# Shaping a minibinder for a TIGR03086 family protein

A surface that mixes hydrophobic and charged side chains poses a chemical problem: a binder must cover the oily patches without burying charges that have no partner. Here that surface belongs to a TIGR03086 family protein from Pseudonocardiaceae, and the design is a 70-residue minibinder. Nothing here is measured; all structures and outcomes are predicted.

Target sequence: MSEHGNPLKVYEESLRTFDRLVHRIRDDQWDASTPCTEWSVRDVVNHLVSEALWVPHVLAGQTTAAVGDRYDGDVLGDDPVGAWERASAAAHAAWTVPGATTWTVHLSFGETPAVHYCWQMACDLALHAWDVASGIGAAQPIPEPVAEVLVNVTASRLRSVQGSAIIGPGVPVPDDAPAVDRLLGFAGRDPRDGVRPAQESSPATRSHTT

Starting binder: MEEFSFFFFFPFKLSEESERLLEELERVLEKKNGEGDVEEQMFYIFFFLYISKDSKKIEKRLRKLIEANR

Co-folded model of the target and the binder:
């Protein structure tokens, strides 16, 4: 089994990916627009901080009612990087408790295997890293091996649902496109809206860097 | 429709129509596949629709999924 078939490892790589971007946001970039049409860079970071703050509660077996509205609204305050660092560290610590991905947790759908929650968090971190990178003009941040795992996990989970390919590409991409492009298209994002990494000797890449 | 607990991880609020369509999709999949894996399927369907953050895209895709699985 490849290391990238492990949801915790993919989560940790996605966490590091987003963490690097958070530390690159200049003070004048927090209000920049992102590909999430209603969300600034600050709104995207706030969303992920809120989700990270939920993780220790969910993994401790708490219900959504017990947590309530504690993490609604602004969770960044006056120190958004600090808020991210604290929330992400707590979420990571909770996930690394031995066996945590094998637990059953209480989410809005009822009892759910924690492994599915872990995949959700990993995917959300990776995709929103791309949203923030686009908003601050940084190169596309998702590692290709991470994108490959994430796009394949979704295919396997949705294989039995007829028409599930209709969900995937909000923007059509070729079947032989890089996994990042396939994941972005599946998630309704146009890969052309991002800044591509320099690919100096790759003949398969036809686009100029933007 | 006030089914916000269904989606508490998503500060983007779904339209009432999107929530109705999710309930309809769940019923259609339960009839087609039985109740076995439907919760897992709905979890991943909803998550990937949610990350578009666009209610009209979500509604359009949900209608297509419902029709395909009738």

All replacements are in the binder. Each mutant is made from and compared with the reference, the best design so far. The first reference is the starting binder, which has no reliable placement on the target.

## The second and third helices and the N-terminal loop

Taken together, L49Y in helix 2 and K64Q in helix 3 appear neutral for predicted binding. Adding an aromatic ring and removing a charge leave the placement unresolved, and neither replacement is kept.

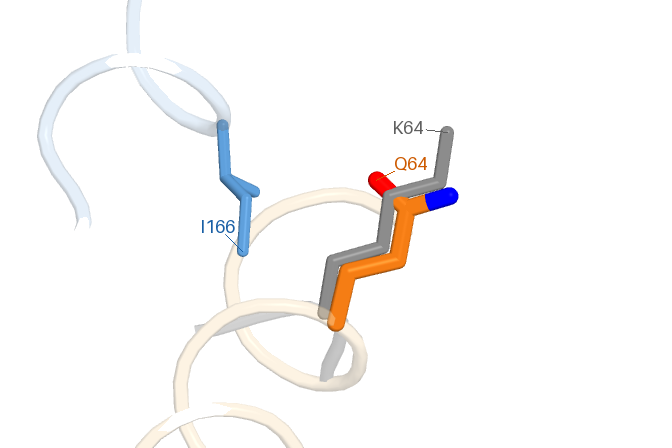
K64Q near target I166, with the old side chain gray, the new one orange and the target blue. Only one of the repeated predictions is pictured each time, with dashes for its possible hydrogen bonds; the description keeps to bonds found in a majority of the models.

Once F47E is made in helix 2, the binder is expected to grip about as tightly as the reference. Neither design docks convincingly, so the tie says little about whether an acid suits this position. F47 stays.

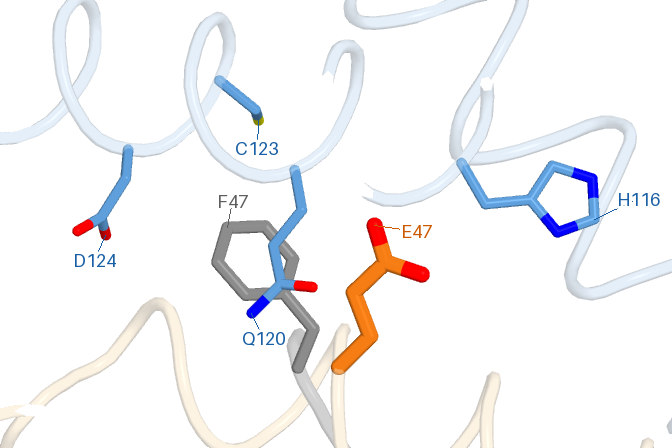
F47E with target H116, Q120, C123 and D124.

Put simply, P11Y in the N-terminal loop and I51W in helix 2 weaken predicted binding, and both are dropped. Each adds bulk, and losing proline frees the backbone, but no dependable contacts explain the decline.

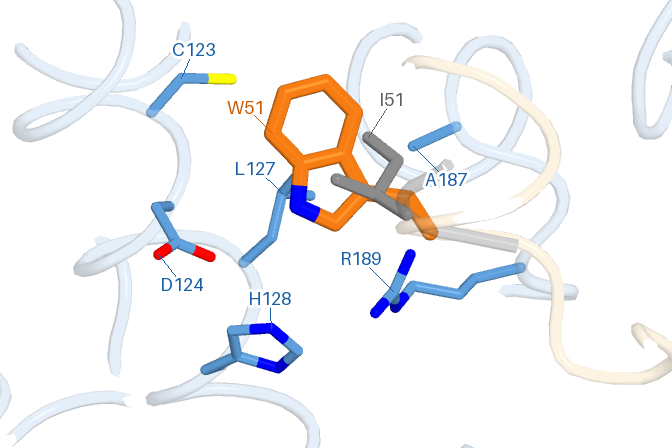
I51W with target C123, D124, L127 and H128.

In the mutant with F46H in helix 2 and R61V in helix 3, modelled recognition is about the same. The more polar ring and the lost charge bring no settled pose, and the reference stands.

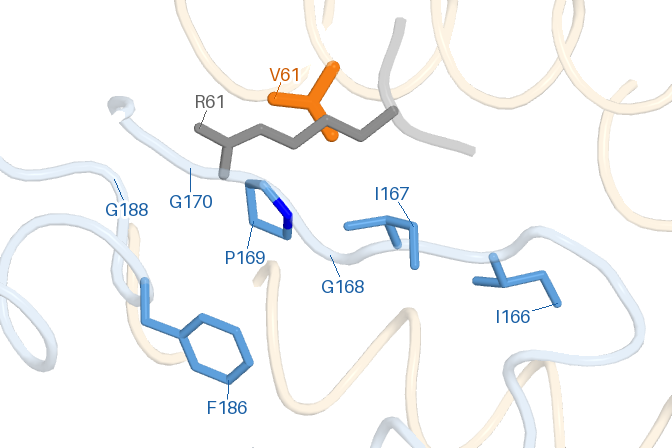
R61V with target I167, G168, G170 and F186.

For F9T in the loop and I45M in helix 2, computed binding persists essentially unchanged. One removes a ring and the other makes a hydrophobic side chain more flexible. Docking remains uncertain, and neither is retained.

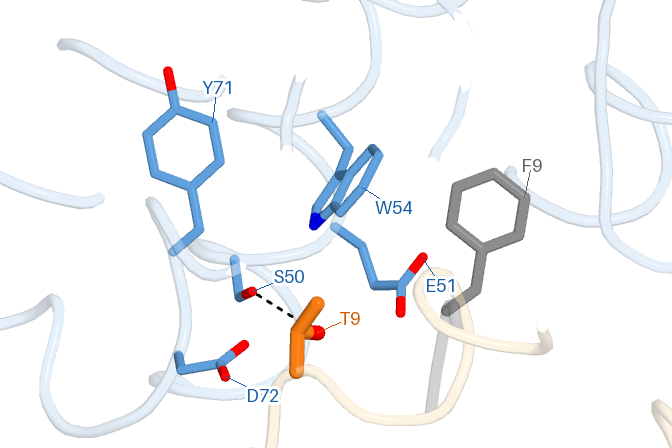
F9T with target E51, W54, Y71 and D72.

Compared with the reference, the binder carrying F6V and F8T shows no real change in predicted affinity. Exchanging two loop rings for small branched side chains does not resolve the pose, so the starting binder remains the reference.

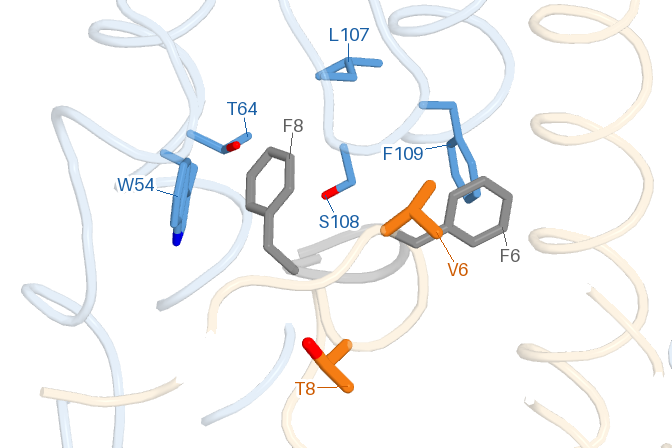
F6V and F8T with target W54, L107, S108 and F109.

## The hydrophobic face of helix 2 and its surroundings

As a pair, F48L and K53M appear to leave predicted binding where it is, and they are set aside. This mutant can be placed, however. Its L48 rests against target I167, F186 and A187, while M53, in the loop after helix 2, meets target W39. A definable pose need not mean a better design.

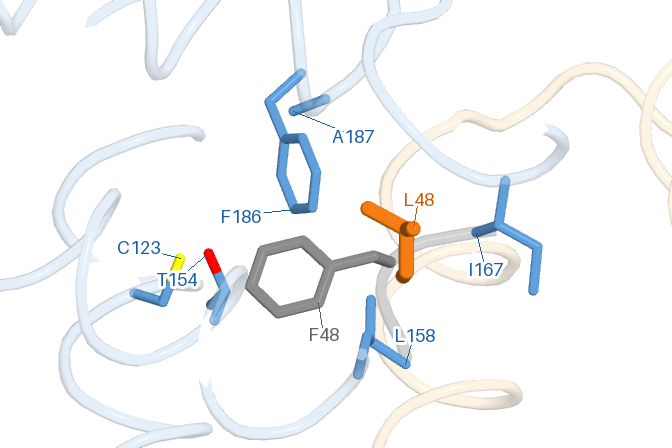
F48L with target I167, F186 and A187.

With F47M and K53V in place, the binder is predicted to hold the target more tightly, and it becomes the reference. It now has a defined pose, with M47 against target Q120 and V53 making no lasting contact. Flexible methionine may fit better than a rigid ring, though neither replacement is tested alone.

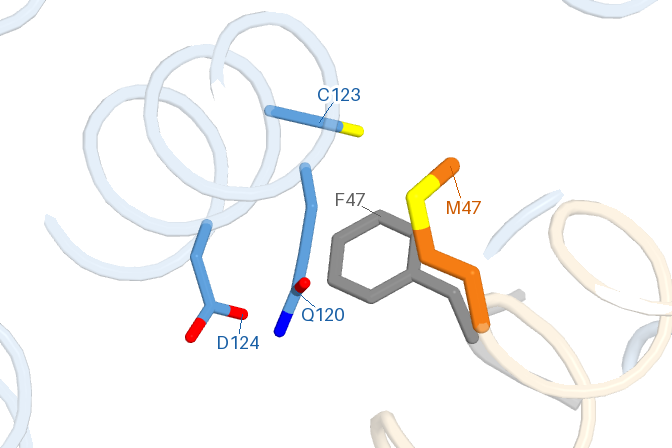
F47M with target Q120, C123 and D124.

The loop replacements F6R and F8Q leave the modelled binder sticking much as before, and are not kept. R6 grazes target S108 and F109, where F6 has no steady partner. Position 8 trades glancing contacts with target E51 and Q120 for a backbone hydrogen bond to S108. Losses elsewhere, including binder E40's packing against target H116, may offset this.

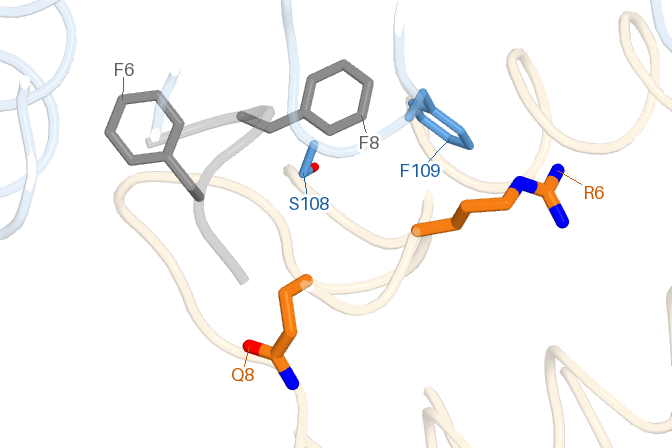
F6R and F8Q with target S108 and F109.

In the L49K, L65H mutant, predicted recognition is poorer, so both leucines stay. In the reference, L65 of helix 3 lies against target I167 and L49 brushes it, whereas the mutant cannot be reliably placed. Polar side chains probably suit this oily patch badly, or disturb packing between the binder's helices.

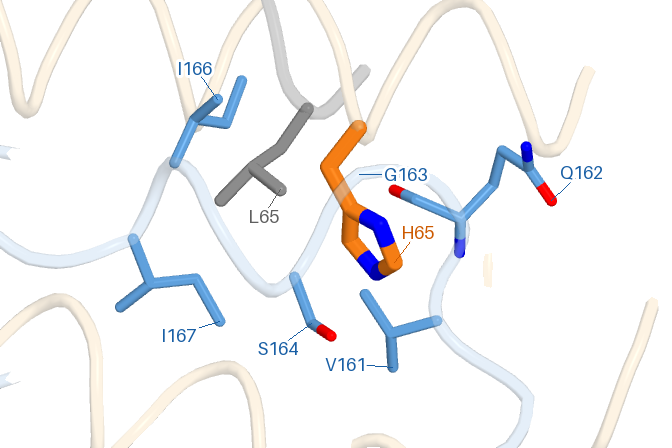
L65H with target V161, I166 and I167.

With F4V in the loop and F48L in helix 2, computed binding improves, giving a new reference. Position 4 lets go of target F109. F48 contacts target C123, T154, F186 and A187, of which L48 keeps only F186, while binder I51 gains target A187. Smaller side chains may ease the fit, but the earlier F48L mutant is neutral, so the benefit may depend on F4V or the changed background.

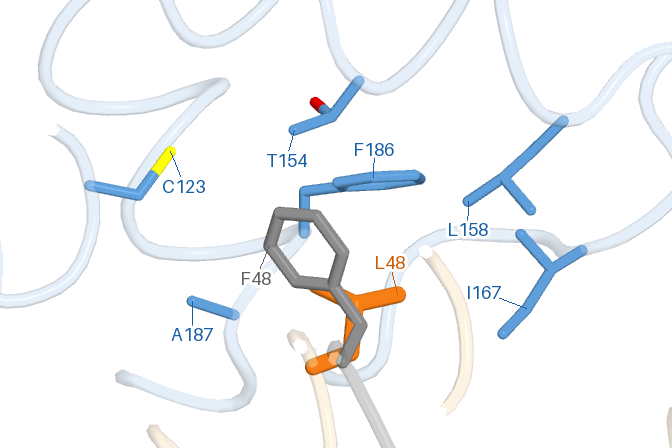
F48L with target C123, T154, F186 and A187.

## The start of helix 2 and the N-terminal loop

Against the reference, the binder carrying F7N and E40Y shows a loss of predicted affinity and is discarded. E40 forms a hydrogen bond to target H116 and a salt bridge to R157, whereas tyrosine only leans on target P113 and H116. N7 also gives up the phenylalanine's contact with target F109. The missing charge pair is a plausible cause, although either replacement could contribute.

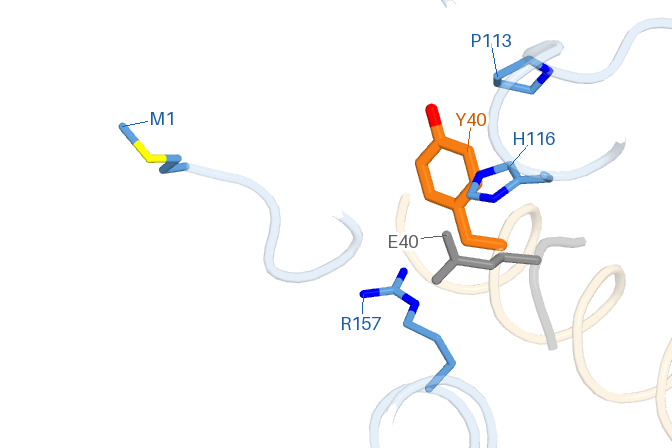
E40Y with target P113, H116 and R157.

Together, E40K and I45M appear to disfavor predicted binding strongly, and both are rejected. The mutant has no dependable pose. Lysine puts a positive charge where glutamate pairs with target R157, so repulsion is a likely cause. M45 may also upset isoleucine's packing against target L158; its earlier neutral showing, in an unplaced binder, does not rule that out.

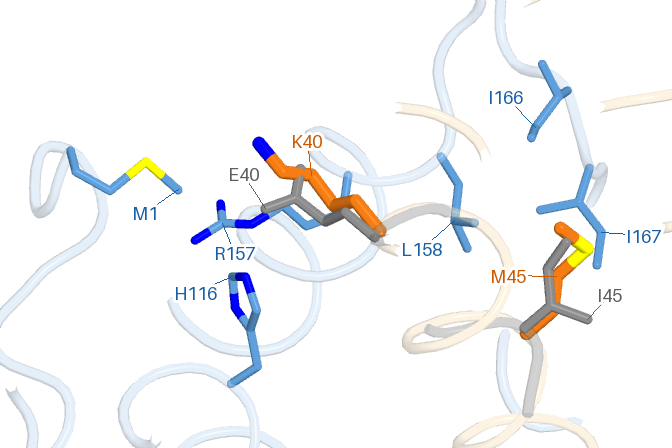
E40K and I45M with target H116, R157 and L158.

Once F8K and E39R are made, the binder is expected to grip more tightly, and both carry forward. E39 only skims target F109, but R39 lies against it and hydrogen-bonds to its backbone, a dual role that suits arginine's long stem and polar tip. K8 loses faint contacts with target T64 and S108. The pose also shifts, bringing binder F12 onto target Y117 and Q120, so the gain cannot be assigned to one contact.

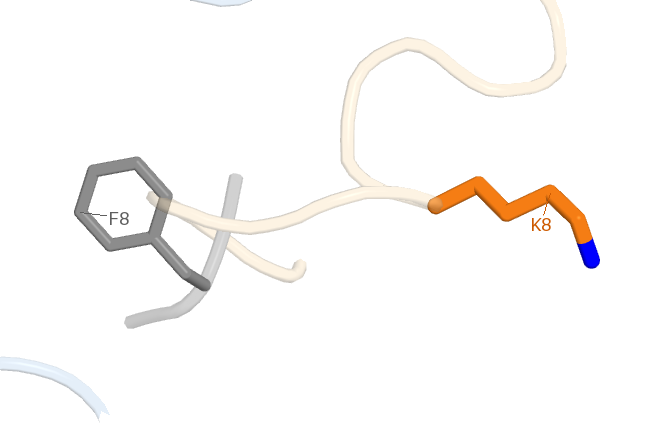
F8K, with no target residue close enough to be drawn.

F10W and Y44E make the binder stick far less tightly in the prediction, and the reference holds. Y44 hydrogen-bonds to target H116 and nestles against H116, R157 and L158. E44 instead pairs with target R157 and touches V161. As the pose shifts, position 10 moves from target E51 and W54 to Y117 and M121, and binder E40 loses its bond to target H116. The new salt bridge apparently cannot make up for this rearrangement.

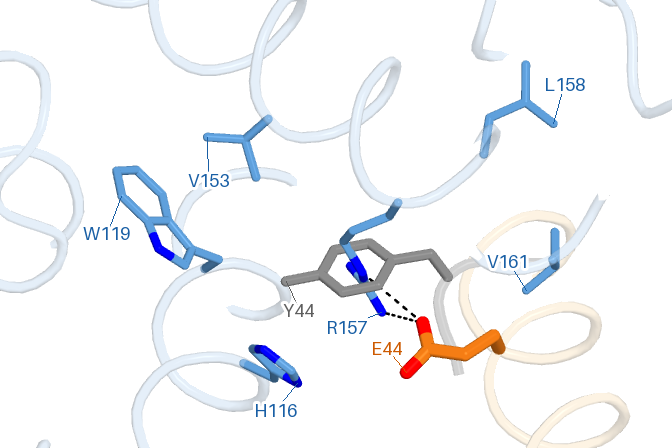
Y44E with target H116, R157, L158 and V161.

In the F12Y, Y44W mutant, modelled recognition is poorer, and neither replacement survives. F12 sits against target L107, Y117, Q120 and M121, but in the shifted pose Y12 merely grazes target E38 and W39. W44 reaches more of the target than tyrosine does, yet binder positions 40 and 44 both lose their hydrogen bonds to target H116. Broader packing seems a poor trade for those bonds and the loop's seating.

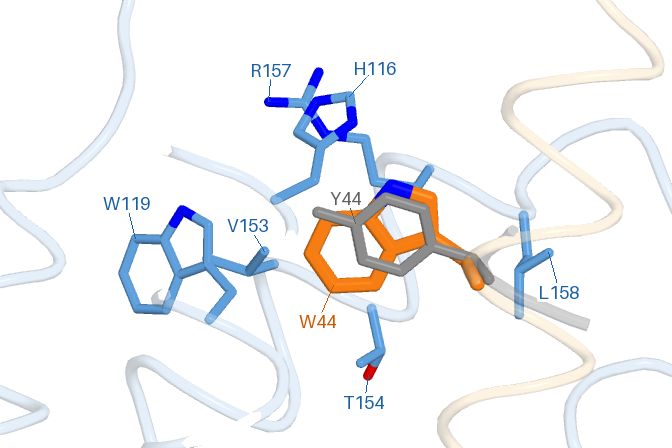
Y44W with target H116, W119, R157 and L158.

## The flanks of the interface

For E23L in helix 1 and S52M at the end of helix 2, predicted binding improves, and this mutant becomes the reference. S52 brushes target A187 and R189, whereas the longer M52 settles on target G188. Binder V53 moves from target A187 and R189 to W39. Position 23 has no steady target contact either way, so any contribution from it is probably indirect.

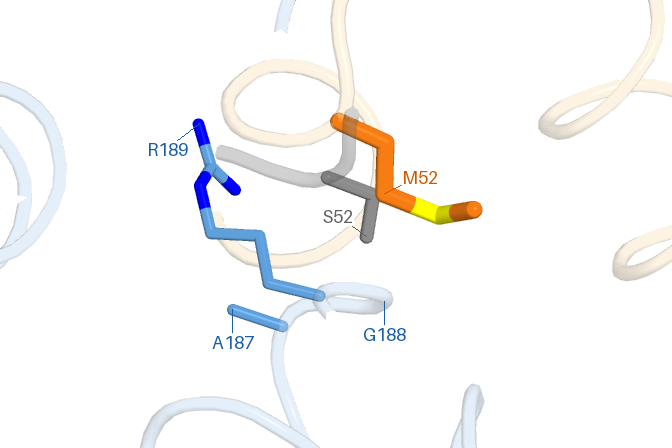
S52M with target A187, G188 and R189.

Compared with the reference, the binder carrying S5D shows a gain in predicted affinity and is adopted. S5 has no lasting partner, while D5 makes a backbone-to-backbone hydrogen bond with target S108. Binder F9 takes over from F6 against target F109, and binder P11 meets target W39 and H47. Since the new bond uses the main chain, aspartate probably helps by shaping the loop.

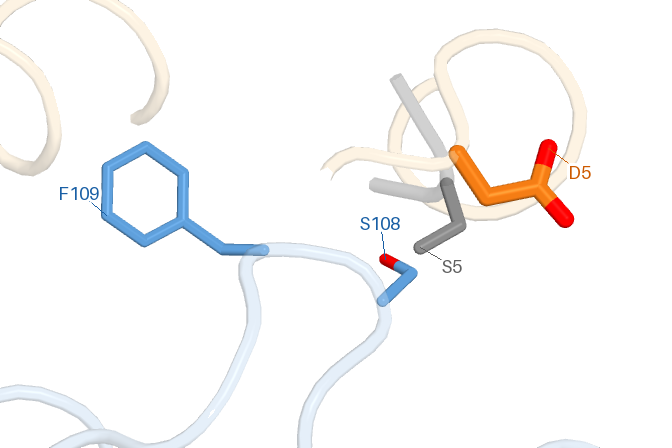
S5D with target S108 and F109.

## The interface as a whole

The best design combines F4V, S5D, F8K, E23L, E39R, F47M, F48L, S52M and K53V. It is predicted to bind far better than the start, with a confidently modelled interface.

Final binder: MEEVDFFKFFPFKLSEESERLLLELERVLEKKNGEGDVREQMFYIFMLLYIMVDSKKIEKRLRKLIEANR

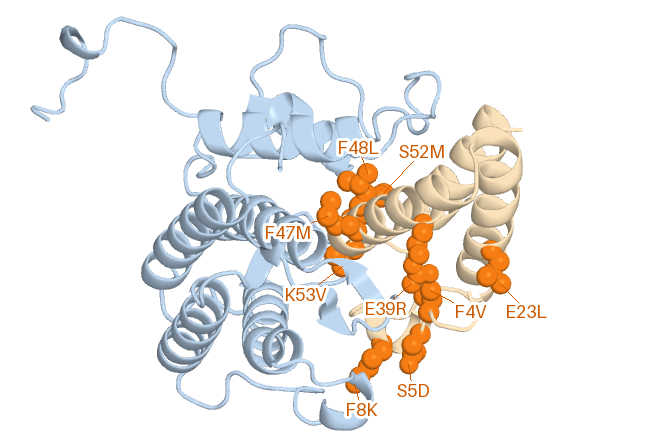
The final complex, with the target pale blue, the binder pale orange and side chains that differ from the start as orange spheres.

The predictions favor an interface built around binder helix 2, anchored by polar contacts. Glutamate at 40 pairs with target R157, and both it and tyrosine at 44 hydrogen-bond to target H116. Arginine at 39 engages target F109, and binder Y50 hydrogen-bonds to target E51 and D124.

Around these anchors, the favored side chains are hydrophobic. Binder F43 covers target L107 and F109, while binder I45, M47, L48 and I51 line the surface formed by target C123, L127, T154, L158 and F186. Methionine at 47 and leucine at 48 seem to serve in place of phenylalanine, though each arrives with another replacement. In helix 3, binder R61 and L65 rest on target I167. The loop is favored with aspartate at 5 and its backbone bonded to target S108, and in the final model binder K8 also pairs with target D72.

The predictions argue against removing or reversing the charge at binder position 40, exchanging Y44 for an acid or a larger ring, and making positions 49 and 65 polar. Each warning comes from paired replacements, so the share of any single position remains an inference.